# Tuning an antibody against a YdhG-like protein

The starting design is an antibody Fv, a pair of heavy-chain and light-chain variable domains, set against a YdhG-like domain-containing protein from Companilactobacillus mishanensis. All structures and binding effects here are model predictions, so experiments could tell a different story.

Target: MNALQTYIKRFDDDKDKQLAIKMNDIISEVLPDAEVRISYDLVGYFQPKQICFFGIQSKHIGFYPTNKPIAEFADEIQSYLSGKTTLRFPKNEDKIPVDLIQRIAVYNLNN

Starting design: VH: EVQLEESGPELVRPGTSVKISCKASGYTSDDDAMGWVKQRPGHGFEWIGDIYPAIGRTTNNEKFRGKAILTADTSSSTAYMQLSSLTSEDSAVYFCARRNIVDYDKVYWGQGTSVTVSS VL: DIVLTQAAFSNPVTLGASASISCRSSKSLLSDNGRNELYWYLQKPGQSPQLLIYQASNRASGAPDRFSGSGSGTDFTLRISRVEAEDVGVYYCAQGLNDKVTFGGGTKLEIK

Predicted structure:
């Protein structure tokens, strides 16, 4: 059983499971060779260094891009930023900023 | 090579707090985690928790919830652990350990900090 | 809640002989990625712990080649071929499953 399958078992709500699958699809599309593992209670992507993490929370989707892209993407992430390095997205598939997530993931892989 | 230097021994009174530091020197990686471990004579090792500064997350042993607070200053390569509400059961040697979360061969330990809580 | 059990003392061993140290886990240490999250450390008298074996069977780069690890799931063994005087100390197994750590109680290696 892979890490994503293990992660989604924690949820009773099918919407939460579907959001986790969607987030993994988004990130894995641009990181097809990354190792996916549960780390710090999040789904983490490594190739071989950490790239990014996500977690489905009770009221939001948490995206944890590390501190690396924060200055580079400052203008685009401002409305999602919580604290110094956490991005919060609505729990609505249509409102997930797919292009932004993917550009951040590629930036972290390459830098 | 990475070397970890912990702050010196502490002799403190019950009910007070103490803050232990762990400074890394040499080559370090941005995907390292800093952990803390308690050792008492005859009790072996107890893991307290880890801090992973790159994502601002900690993982803690439930037994130390409310007892230990882990922080880090990445600009100085220094991790901290604050112990509060000290009792004689907190008297121990406290080790910091720096580990790479990708390369499991890369684990480094500090020299240990002795904390003695006097009655 | 994972408990690691070790005997407090090894059988005394003569210099140059082999020694084995066992560690038993209350739960399987096999991770979702198929790796056993079991680690072996040596603490020599007055020193910090030193990693010997990671993920059950991989020798750490700082560990002498006479150290080896084996086992899977719940039962693990550290073997020391050709024991030397500097191998004296306490050997700890530790588990790191799901980013949580527990340690065994330690096994003291004794030389006859």
């Amino acid at each position: 059983m892979n890490a994503l399958q293990t992660y989604i078992k924690r949820f009773d709500d099918d919407k939460d499971k579907q959001l986790a699958i969607k987030m993994n699809d988004i990130i894995s599309e641009v990181l097809p060779d990354a190792e996916v593992r549960i780390s710090y209670d999040l789904v983490g992507y490594f190739q071989p260094k950490q790239i990014c993490f996500f977690g489905i929370q009770s009221k939001h989707i948490g995206f944890y891009p590390t501190n690396k892209p924060i200055a580079e993407f400052a203008d685009e992430i401002q409305s999602y930023l919580s604290g110094k390095t956490t991005l919060r997205f609505p729990k609505n598939e249509d409102k997930i900023p797919v292009d932004l997530i993917q550009r951040i993931a590629v930036y972290n892989l390459n830098n | 090579e990475v070397q970890l230097e912990e702050s010196g021994p502490e002799l403190v009174r019950p009910g007070t707090s103490v803050k232990i530091s762990c400074k890394a020197s040499g080559y370090t990686s941005d995907d390292d985690a800093m952990g803390w471990v308690k050792q008492r004579p005859g009790h072996g090792f107890e893991w307290i928790g880890d801090i992973y500064p790159a994502i601002g997350r900690t993982t803690n042993n439930e037994k130390f919830r409310g007892k230990a607070i882990l922080t880090a200053d990445t600009s100085s390569s220094t991790a901290y652990m604050q112990l509060s509400s000290l009792t004689s059961e907190d008297s121990a040697v406290y080790f910091c350990a720096r580990r790479n979360i990708v390369d499991y061969d890369k684990v480094y330990w500090g020299q240990g900090t002795s904390v003695t809580v006097s009655s | 809640d994972i408990v690691l059990t070790q005997a407090a003392f090894s059988n005394p061993v003569t210099l140059g002989a082999s020694a084995s140290i066992s560690c038993r886990s209350s739960k399987s240490l096999l991770s979702d990625n198929g790796r056993n999250e079991l680690y072996w450390y040596l603490q020599k008298p007055g020193q910090s712990p030193q990693l010997l074996i990671y993920q059950a069977s991989n020798r750490a780069s700082g560990a002498p080649d006479r150290f080896s690890g084996s086992g899977s799931g719940t039962d693990f063994t550290l073997r020391i071929s050709r024991v030397e005087a500097e191998d004296v100390g306490v050997y700890y197994c530790a588990q790191g499953l799901n980013d949580k750590v527990t340690f065994g109680g330690g096994t003291k290696l004794e030389i006859k």

Numbering runs sequentially along each chain, without an antibody scheme. The heavy-chain CDR-H2 loop lies against target Y40, L42 and F53, while CDR-H3 reaches target R37 and F46. The light-chain loops hydrogen-bond to target T6, E35 and the Y40 backbone. Each variant is built on the working design, meaning the best so far, and compared with it.

## 1. Light-chain aspartates and two outlying sites

Light-chain D32 hydrogen-bonds to target T6, and light-chain D99 to the target Y40 backbone. Heavy-chain M34 and light-chain N58 make no lasting contact. Do heavy-chain M34I and light-chain D32Y, N58K and D99N hold the target more firmly?

Result: No, less firmly, the model predicts. It finds no reliable pose, so new contacts are unknown. A bulky tyrosine may fit poorly where a short aspartate meets the target's helix.

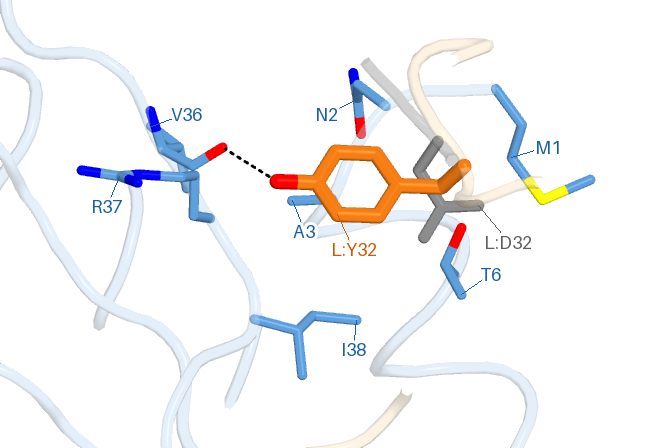
Light-chain D32Y near target N2, A3 and T6, with the old side chain gray, the new one orange and target residues blue. The close-ups each come from a single predicted structure, whose polar contacts are dashed; the description keeps to bonds found in a majority of the models.

## 2. Proline and glycine in CDR-H2

Heavy-chain I55 rests on target Y40, F53 and T66, and heavy-chain R57 lies along target Y40 and L42, bonding to the Y40 backbone. Are heavy-chain I55P and R57G, with light-chain D32L at the target T6 contact, an upgrade?

Result: No, a large predicted downgrade, with no trustworthy pose. Proline restricts the backbone, glycine removes a side chain and leucine's side chain cannot hydrogen-bond. Any of these could contribute.

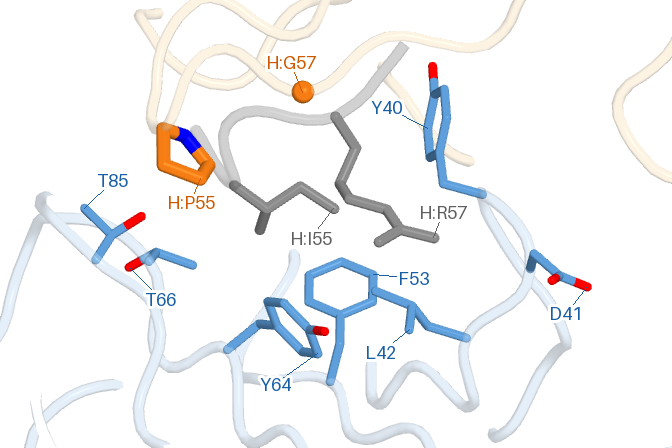
Heavy-chain I55P and R57G, overlaid on the earlier pose, near target Y40, L42 and F53.

## 3. Moving aromatic rings around

Heavy-chain V102 nestles against target F46, P48 and K49, heavy-chain Y104 hydrogen-bonds to target R37, and heavy-chain R57 flanks target Y40. Is the heavy-chain R57Y, V102W and Y104D variant worse at binding?

Result: Yes, it is predicted to be worse, and its placement is uncertain. Tryptophan may crowd valine's niche, while aspartate may be too short to reach target R37 despite its complementary charge.

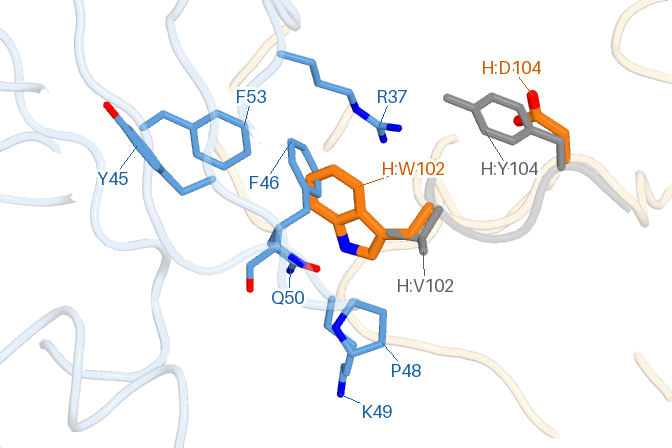
Heavy-chain V102W and Y104D, overlaid on the earlier pose, beside target R37, F46 and P48.

## 4. Replacing aspartates on both chains

Heavy-chain D31 touches target Q50, while light-chain D32 and D99 bond to target T6 and Y40. Do heavy-chain D31Y and light-chain D32Y and D99N tighten the grip?

Result: No, the predicted grip is looser, with no dependable pose. The same light-chain pair appears in variant 1, which casts suspicion on it without separating the two swaps.

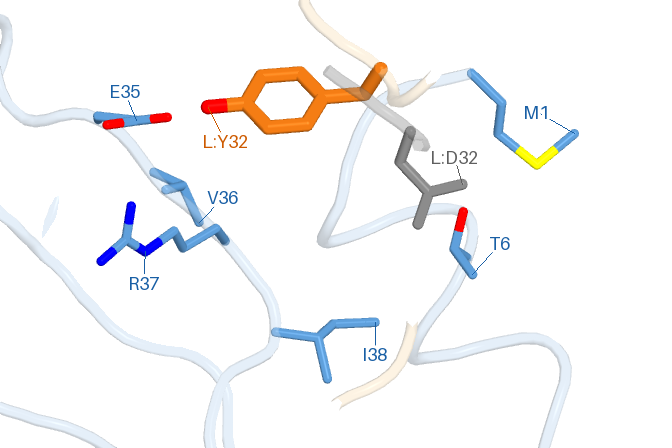
Light-chain D32Y, overlaid on the earlier pose, near target T6 and V36.

## 5. Charges around target Y40

Heavy-chain Y52 contacts target Y40, Q50 and F53. Heavy-chain T59 and light-chain D99 also meet target Y40, and heavy-chain Y104 bonds to target R37. Are heavy-chain Y52D, T59D and Y104N with light-chain D99K an upgrade?

Result: No, a downgrade in the prediction, which leaves the pose unresolved. Burying carboxylates beside an aromatic ring means stripping away their water, a plausible cost here.

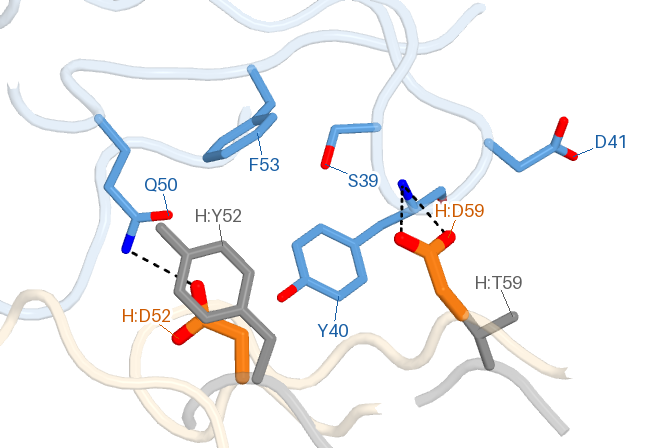
Heavy-chain Y52D and T59D near target Y40, Q50 and F53.

## 6. New rings and a glutamate

Heavy-chain A33 grazes target Y40, heavy-chain Y52 leans on it, and light-chain D99 bonds to its backbone. Does the variant with heavy-chain A33F and Y52E and light-chain D99Y bind worse?

Result: Yes, far worse by prediction, and no clear pose emerges. The added rings may crowd target Y40, while glutamate puts charge against an aromatic patch.

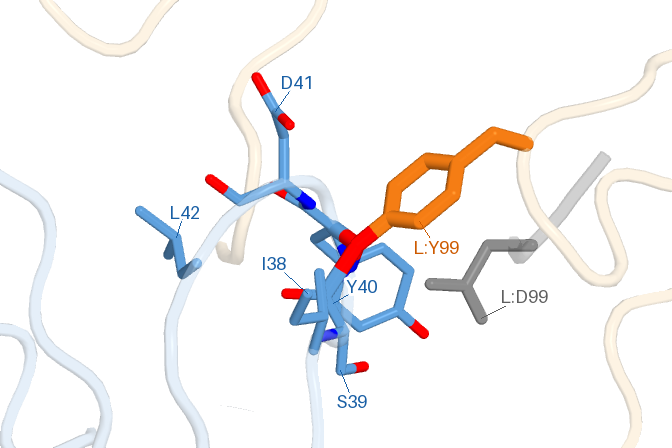
Light-chain D99Y beside target S39, Y40 and D41.

## 7. Asparagine, histidine and phenylalanine

Heavy-chain D31 sits against target Q50, heavy-chain D50 brushes target Y40, and light-chain D99 bonds to that tyrosine's backbone. Is the target held more firmly with heavy-chain D31N and D50H and light-chain D99F?

Result: No, much less firmly in the model, which cannot settle on a pose. Phenylalanine cannot replace aspartate's hydrogen bond, though the loss cannot be assigned to one swap.

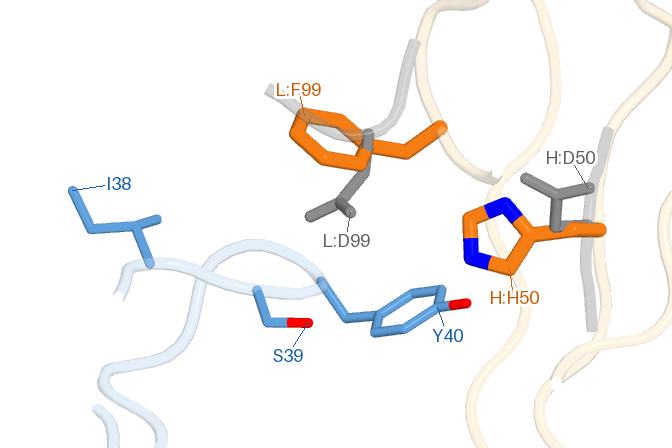
Light-chain D99F and heavy-chain D50H, overlaid on the earlier pose, near target S39 and Y40.

## 8. Glutamates in the heavy-chain loops

Heavy-chain D30 skims target Q50, heavy-chain I55 covers target Y40, F53 and T66, and heavy-chain Y104 bonds to target R37. Are heavy-chain D30E, I55E and Y104H an upgrade?

Result: No, a steep predicted downgrade, without a credible pose. One likely problem is trading isoleucine's greasy side chain for a charge beside target F53.

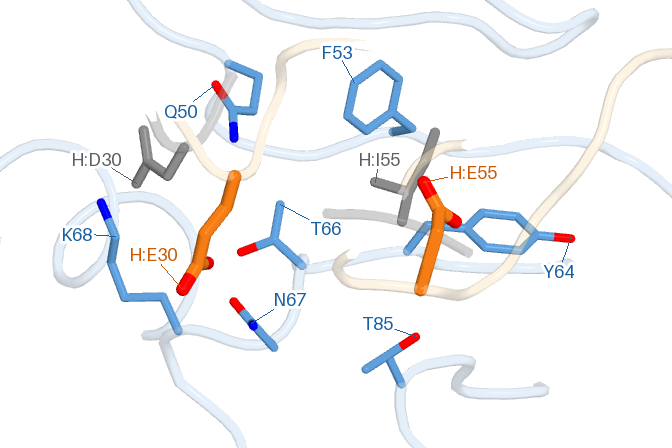
Heavy-chain I55E and D30E, overlaid on the earlier pose, near target Q50, F53 and T66.

## 9. An amide and two leucines

Heavy-chain D31 touches target Q50, and heavy-chain Y52 spans target Y40, Q50 and F53. Heavy-chain I101 rests on target F46 and bonds through its backbone to target R37. Is the heavy-chain D31N, Y52L and I101L variant a worse binder?

Result: No, it is predicted to be far better, and becomes the working design. Heavy-chain N31 hydrogen-bonds to target Q50 through both side chain and backbone. Heavy-chain L52 contacts only target Y40, while heavy-chain L101 keeps isoleucine's contacts and adds Y40. Heavy-chain D50 now presses on that ring too, heavy-chain R57 reaches target Y64, and light-chain D99 loses its backbone bond.

The leucines may let target Y40 seat more snugly, but the three swaps share the credit. Heavy-chain D31N also appears in variant 7, so it guarantees nothing alone.

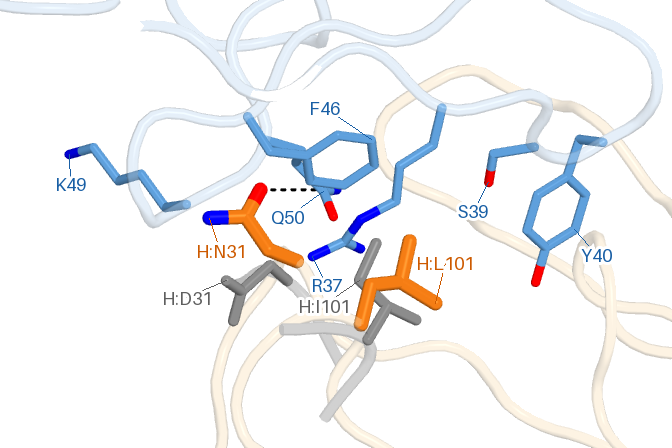
Heavy-chain I101L and D31N near target R37, Y40, F46 and Q50.

## 10. The polar edge

Heavy-chain T58 grazes target Y40, and heavy-chain Y104 bonds to target R37. Light-chain N33 hydrogen-bonds to target E35 and the V36 backbone, and light-chain K100 forms a salt bridge with target D41. Do heavy-chain T58V and Y104H with light-chain N33K and K100N bind more firmly?

Result: No, far less firmly, as modelled. Heavy-chain V58 and light-chain N100 lose contact, and heavy-chain H104 only brushes target R37. Light-chain K33 touches target E35 without asparagine's hydrogen bonds. Losing these polar links probably explains much of the drop.

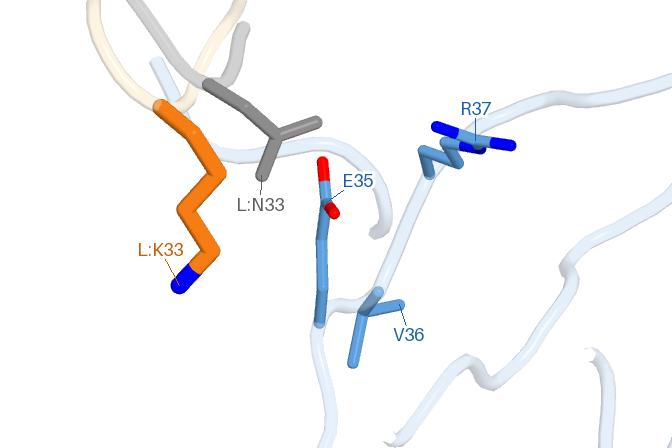
Light-chain N33K beside target E35, V36 and R37.

## 11. Resizing CDR-H2

Heavy-chain D30 skims target N67, and heavy-chain L52 rests on target Y40. Heavy-chain I55 meets target F53, Y64 and T66, while heavy-chain R57 lies on target L42 and bonds to Y64. Are heavy-chain D30A, L52V, I55W and R57T an upgrade?

Result: No, a major predicted downgrade, with no reliable placement. Valine and threonine may fall short of their partners, while tryptophan may overfill isoleucine's space.

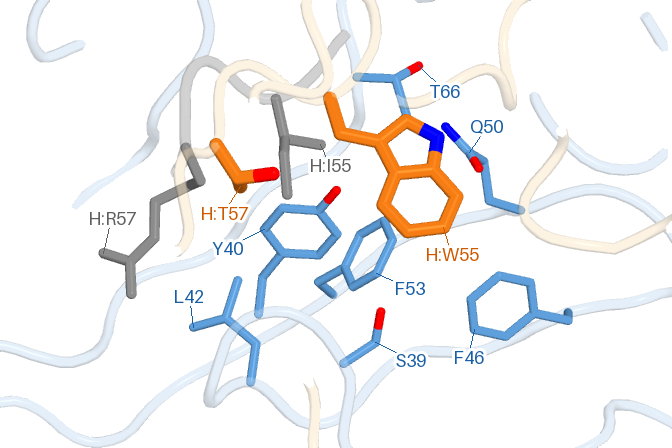
Heavy-chain I55W and R57T, overlaid on the earlier pose, near target L42, F53 and T66.

## 12. Hydrogen-bonding groups near target Y40

Heavy-chain N31 bonds to target Q50. Heavy-chain L52 and L101 flank target Y40, which heavy-chain R99 just reaches. Does the heavy-chain N31S, L52Q, R99F and L101Y variant bind worse?

Result: Yes, predicted binding is far worse. Heavy-chain Q52 and Y101 add hydrogen bonds to target Q50 and Y40, respectively. However, heavy-chain S31 loses asparagine's bonds, heavy-chain F99 makes no lasting contact, and heavy-chain V102 leaves target F46. The new bonds apparently cannot offset the disturbed fit.

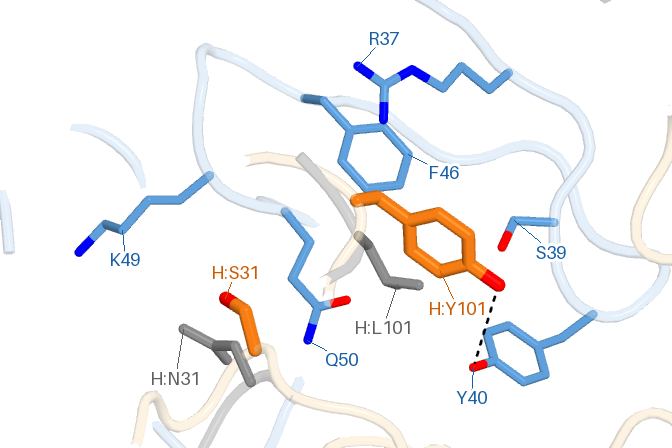
Heavy-chain L101Y and N31S near target Y40, F46 and Q50.

## 13. Shifting toward negative charge

Heavy-chain N31 bonds to target Q50, and light-chain N98 touches target I38. Light-chain R35 pairs with target E35, close to the like-charged target R37. Do heavy-chain N31D and light-chain R35T and N98D give a firmer hold?

Result: No, a much weaker one is predicted. Heavy-chain D31 keeps a side-chain bond to target Q50 but loses the backbone one. Both new light-chain residues lose contact, and light-chain K100 parts from target D41. The vanished salt bridges are a plausible cause.

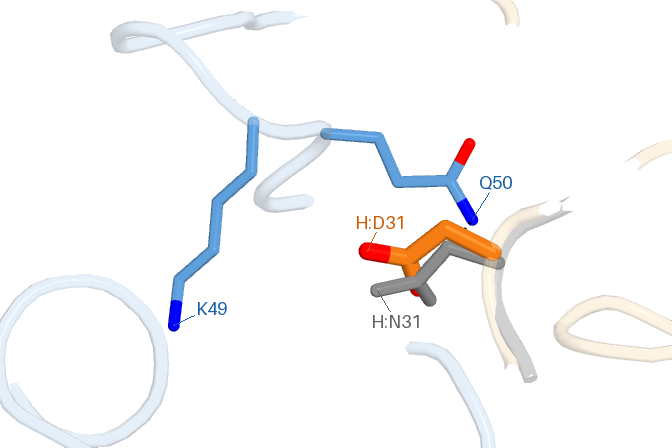
Heavy-chain N31D beside target K49 and Q50.

## 14. Shorter heavy-chain side chains

Heavy-chain N31, L52 and R57 engage target Q50, Y40 and the L42/Y64 patch, respectively. Are heavy-chain N31S, L52V and R57N an upgrade?

Result: No, a large downgrade in the model, with the pose left uncertain. Each swap shortens a contacting side chain, which may leave gaps.

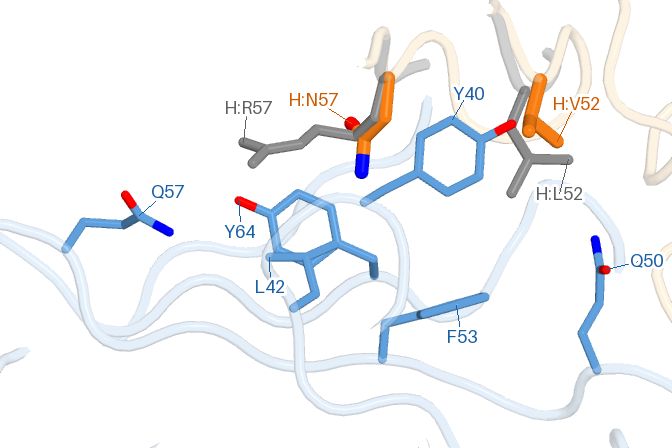
Heavy-chain R57N and L52V, overlaid on the earlier pose, near target Y40, L42 and Y64.

## 15. Changing two arginines and their neighbors

Heavy-chain G56 has no regular partner, while heavy-chain R57 covers target L42 and Y64. Light-chain D32 meets target N2, A3 and T6, and light-chain R35 pairs with target E35. Is the variant with heavy-chain G56A and R57S and light-chain D32S and R35E worse?

Result: Yes, far worse in predicted binding, with no convincing pose. Serine probably lacks arginine's reach, and the new glutamate may repel target E35.

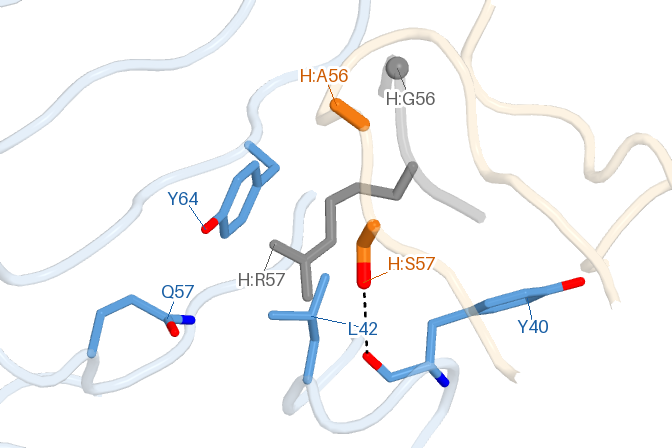
Heavy-chain R57S and G56A near target L42 and Y64.

## 16. A ring and two acids in CDR-H2

Heavy-chain L52 rests on target Y40, heavy-chain G56 has no partner, and heavy-chain R57 spans target L42 and Y64. Do heavy-chain L52F, G56D and R57E hold the target more firmly?

Result: No, far less firmly, the model says. Heavy-chain F52 regains the original tyrosine's contacts, heavy-chain D56 stays clear of the target, and heavy-chain E57 touches only target Y64. Heavy-chain L101 loses target F46. The larger ring may disrupt the fit, and glutamate may cover the L42 patch poorly.

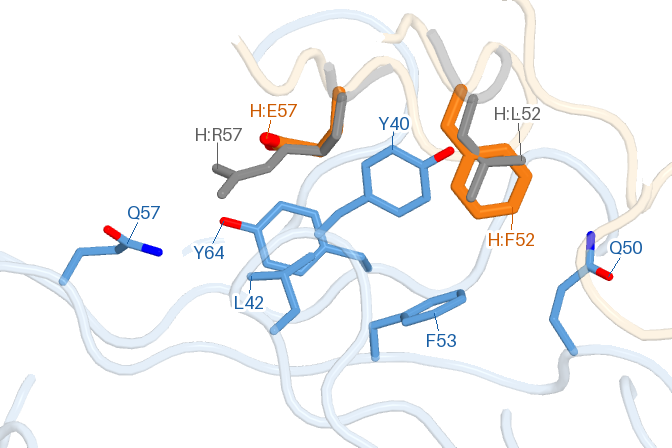
Heavy-chain R57E and L52F near target Y40, L42, F53 and Y64.

## 17. Charged residues on both chains

Heavy-chain R57 lies on target L42 and bonds to Y64. Heavy-chain G56 and light-chain S31 and V101 make no consistent contact. Are heavy-chain G56D and R57K with light-chain S31D and V101R an upgrade?

Result: Yes, a predicted upgrade, and all four swaps join the working design. Heavy-chain K57 still covers target L42 and Y64, without the hydrogen bond, and heavy-chain D56 grazes target T85. Neither light-chain swap makes lasting contact. Heavy-chain L101 leaves target Y40, and light-chain N33 loses its bond to target E35.

These contacts do not explain the gain. Heavy-chain G56D is shared with variant 16, so the comparison suggests only that lysine is an acceptable stand-in for arginine.

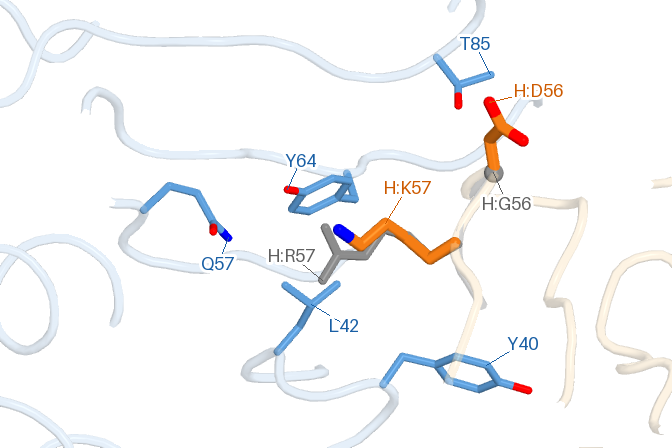
Heavy-chain R57K and G56D near target L42, Y64 and T85.

## The final design

Variant 17 is the best overall, predicted to bind far better than the start and with a confidently modelled interface. It carries heavy-chain D31N, Y52L, G56D, R57K and I101L, plus light-chain S31D and V101R.

Final design: VH: EVQLEESGPELVRPGTSVKISCKASGYTSDNDAMGWVKQRPGHGFEWIGDILPAIDKTTNNEKFRGKAILTADTSSSTAYMQLSSLTSEDSAVYFCARRNLVDYDKVYWGQGTSVTVSS VL: DIVLTQAAFSNPVTLGASASISCRSSKSLLDDNGRNELYWYLQKPGQSPQLLIYQASNRASGAPDRFSGSGSGTDFTLRISRVEAEDVGVYYCAQGLNDKRTFGGGTKLEIK

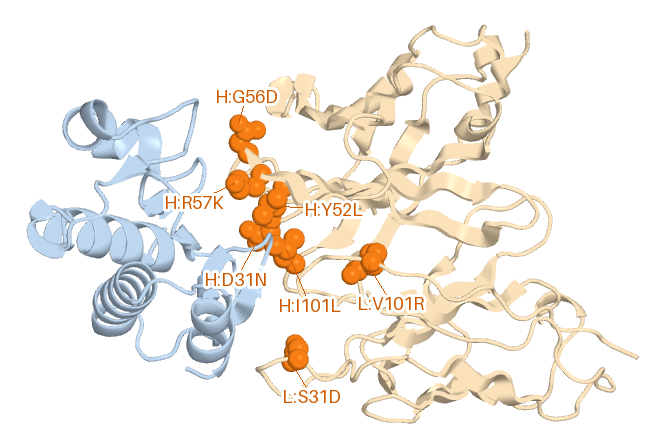
The final complex, with the target pale blue, the binder pale orange and side chains that differ from the start as orange spheres.

## What this target wants

Every variant combines swaps, so preferences at single positions are inferences. The predictions favor moderately sized aliphatic side chains on the target's aromatic surface: heavy-chain L52 on target Y40, heavy-chain I55 on target F53 and Y64, and heavy-chain L101 and V102 on target F46. Heavy-chain position 57 appears to need a long, positive side chain across target L42 and Y64.

Around that core, they favor well-matched polar partners. Heavy-chain N31, R99 and Y104 hydrogen-bond to target Q50, Y40 and R37, respectively, while light-chain D32, N33 and D99 bond to target T6, the V36 backbone and S39. Light-chain R35 and K100 supply salt bridges to target E35 and D41.

The predictions argue against acids at heavy-chain 52 or 55, short side chains at heavy-chain 57, added bulky rings around target Y40 and F46, and giving up the light-chain salt bridges.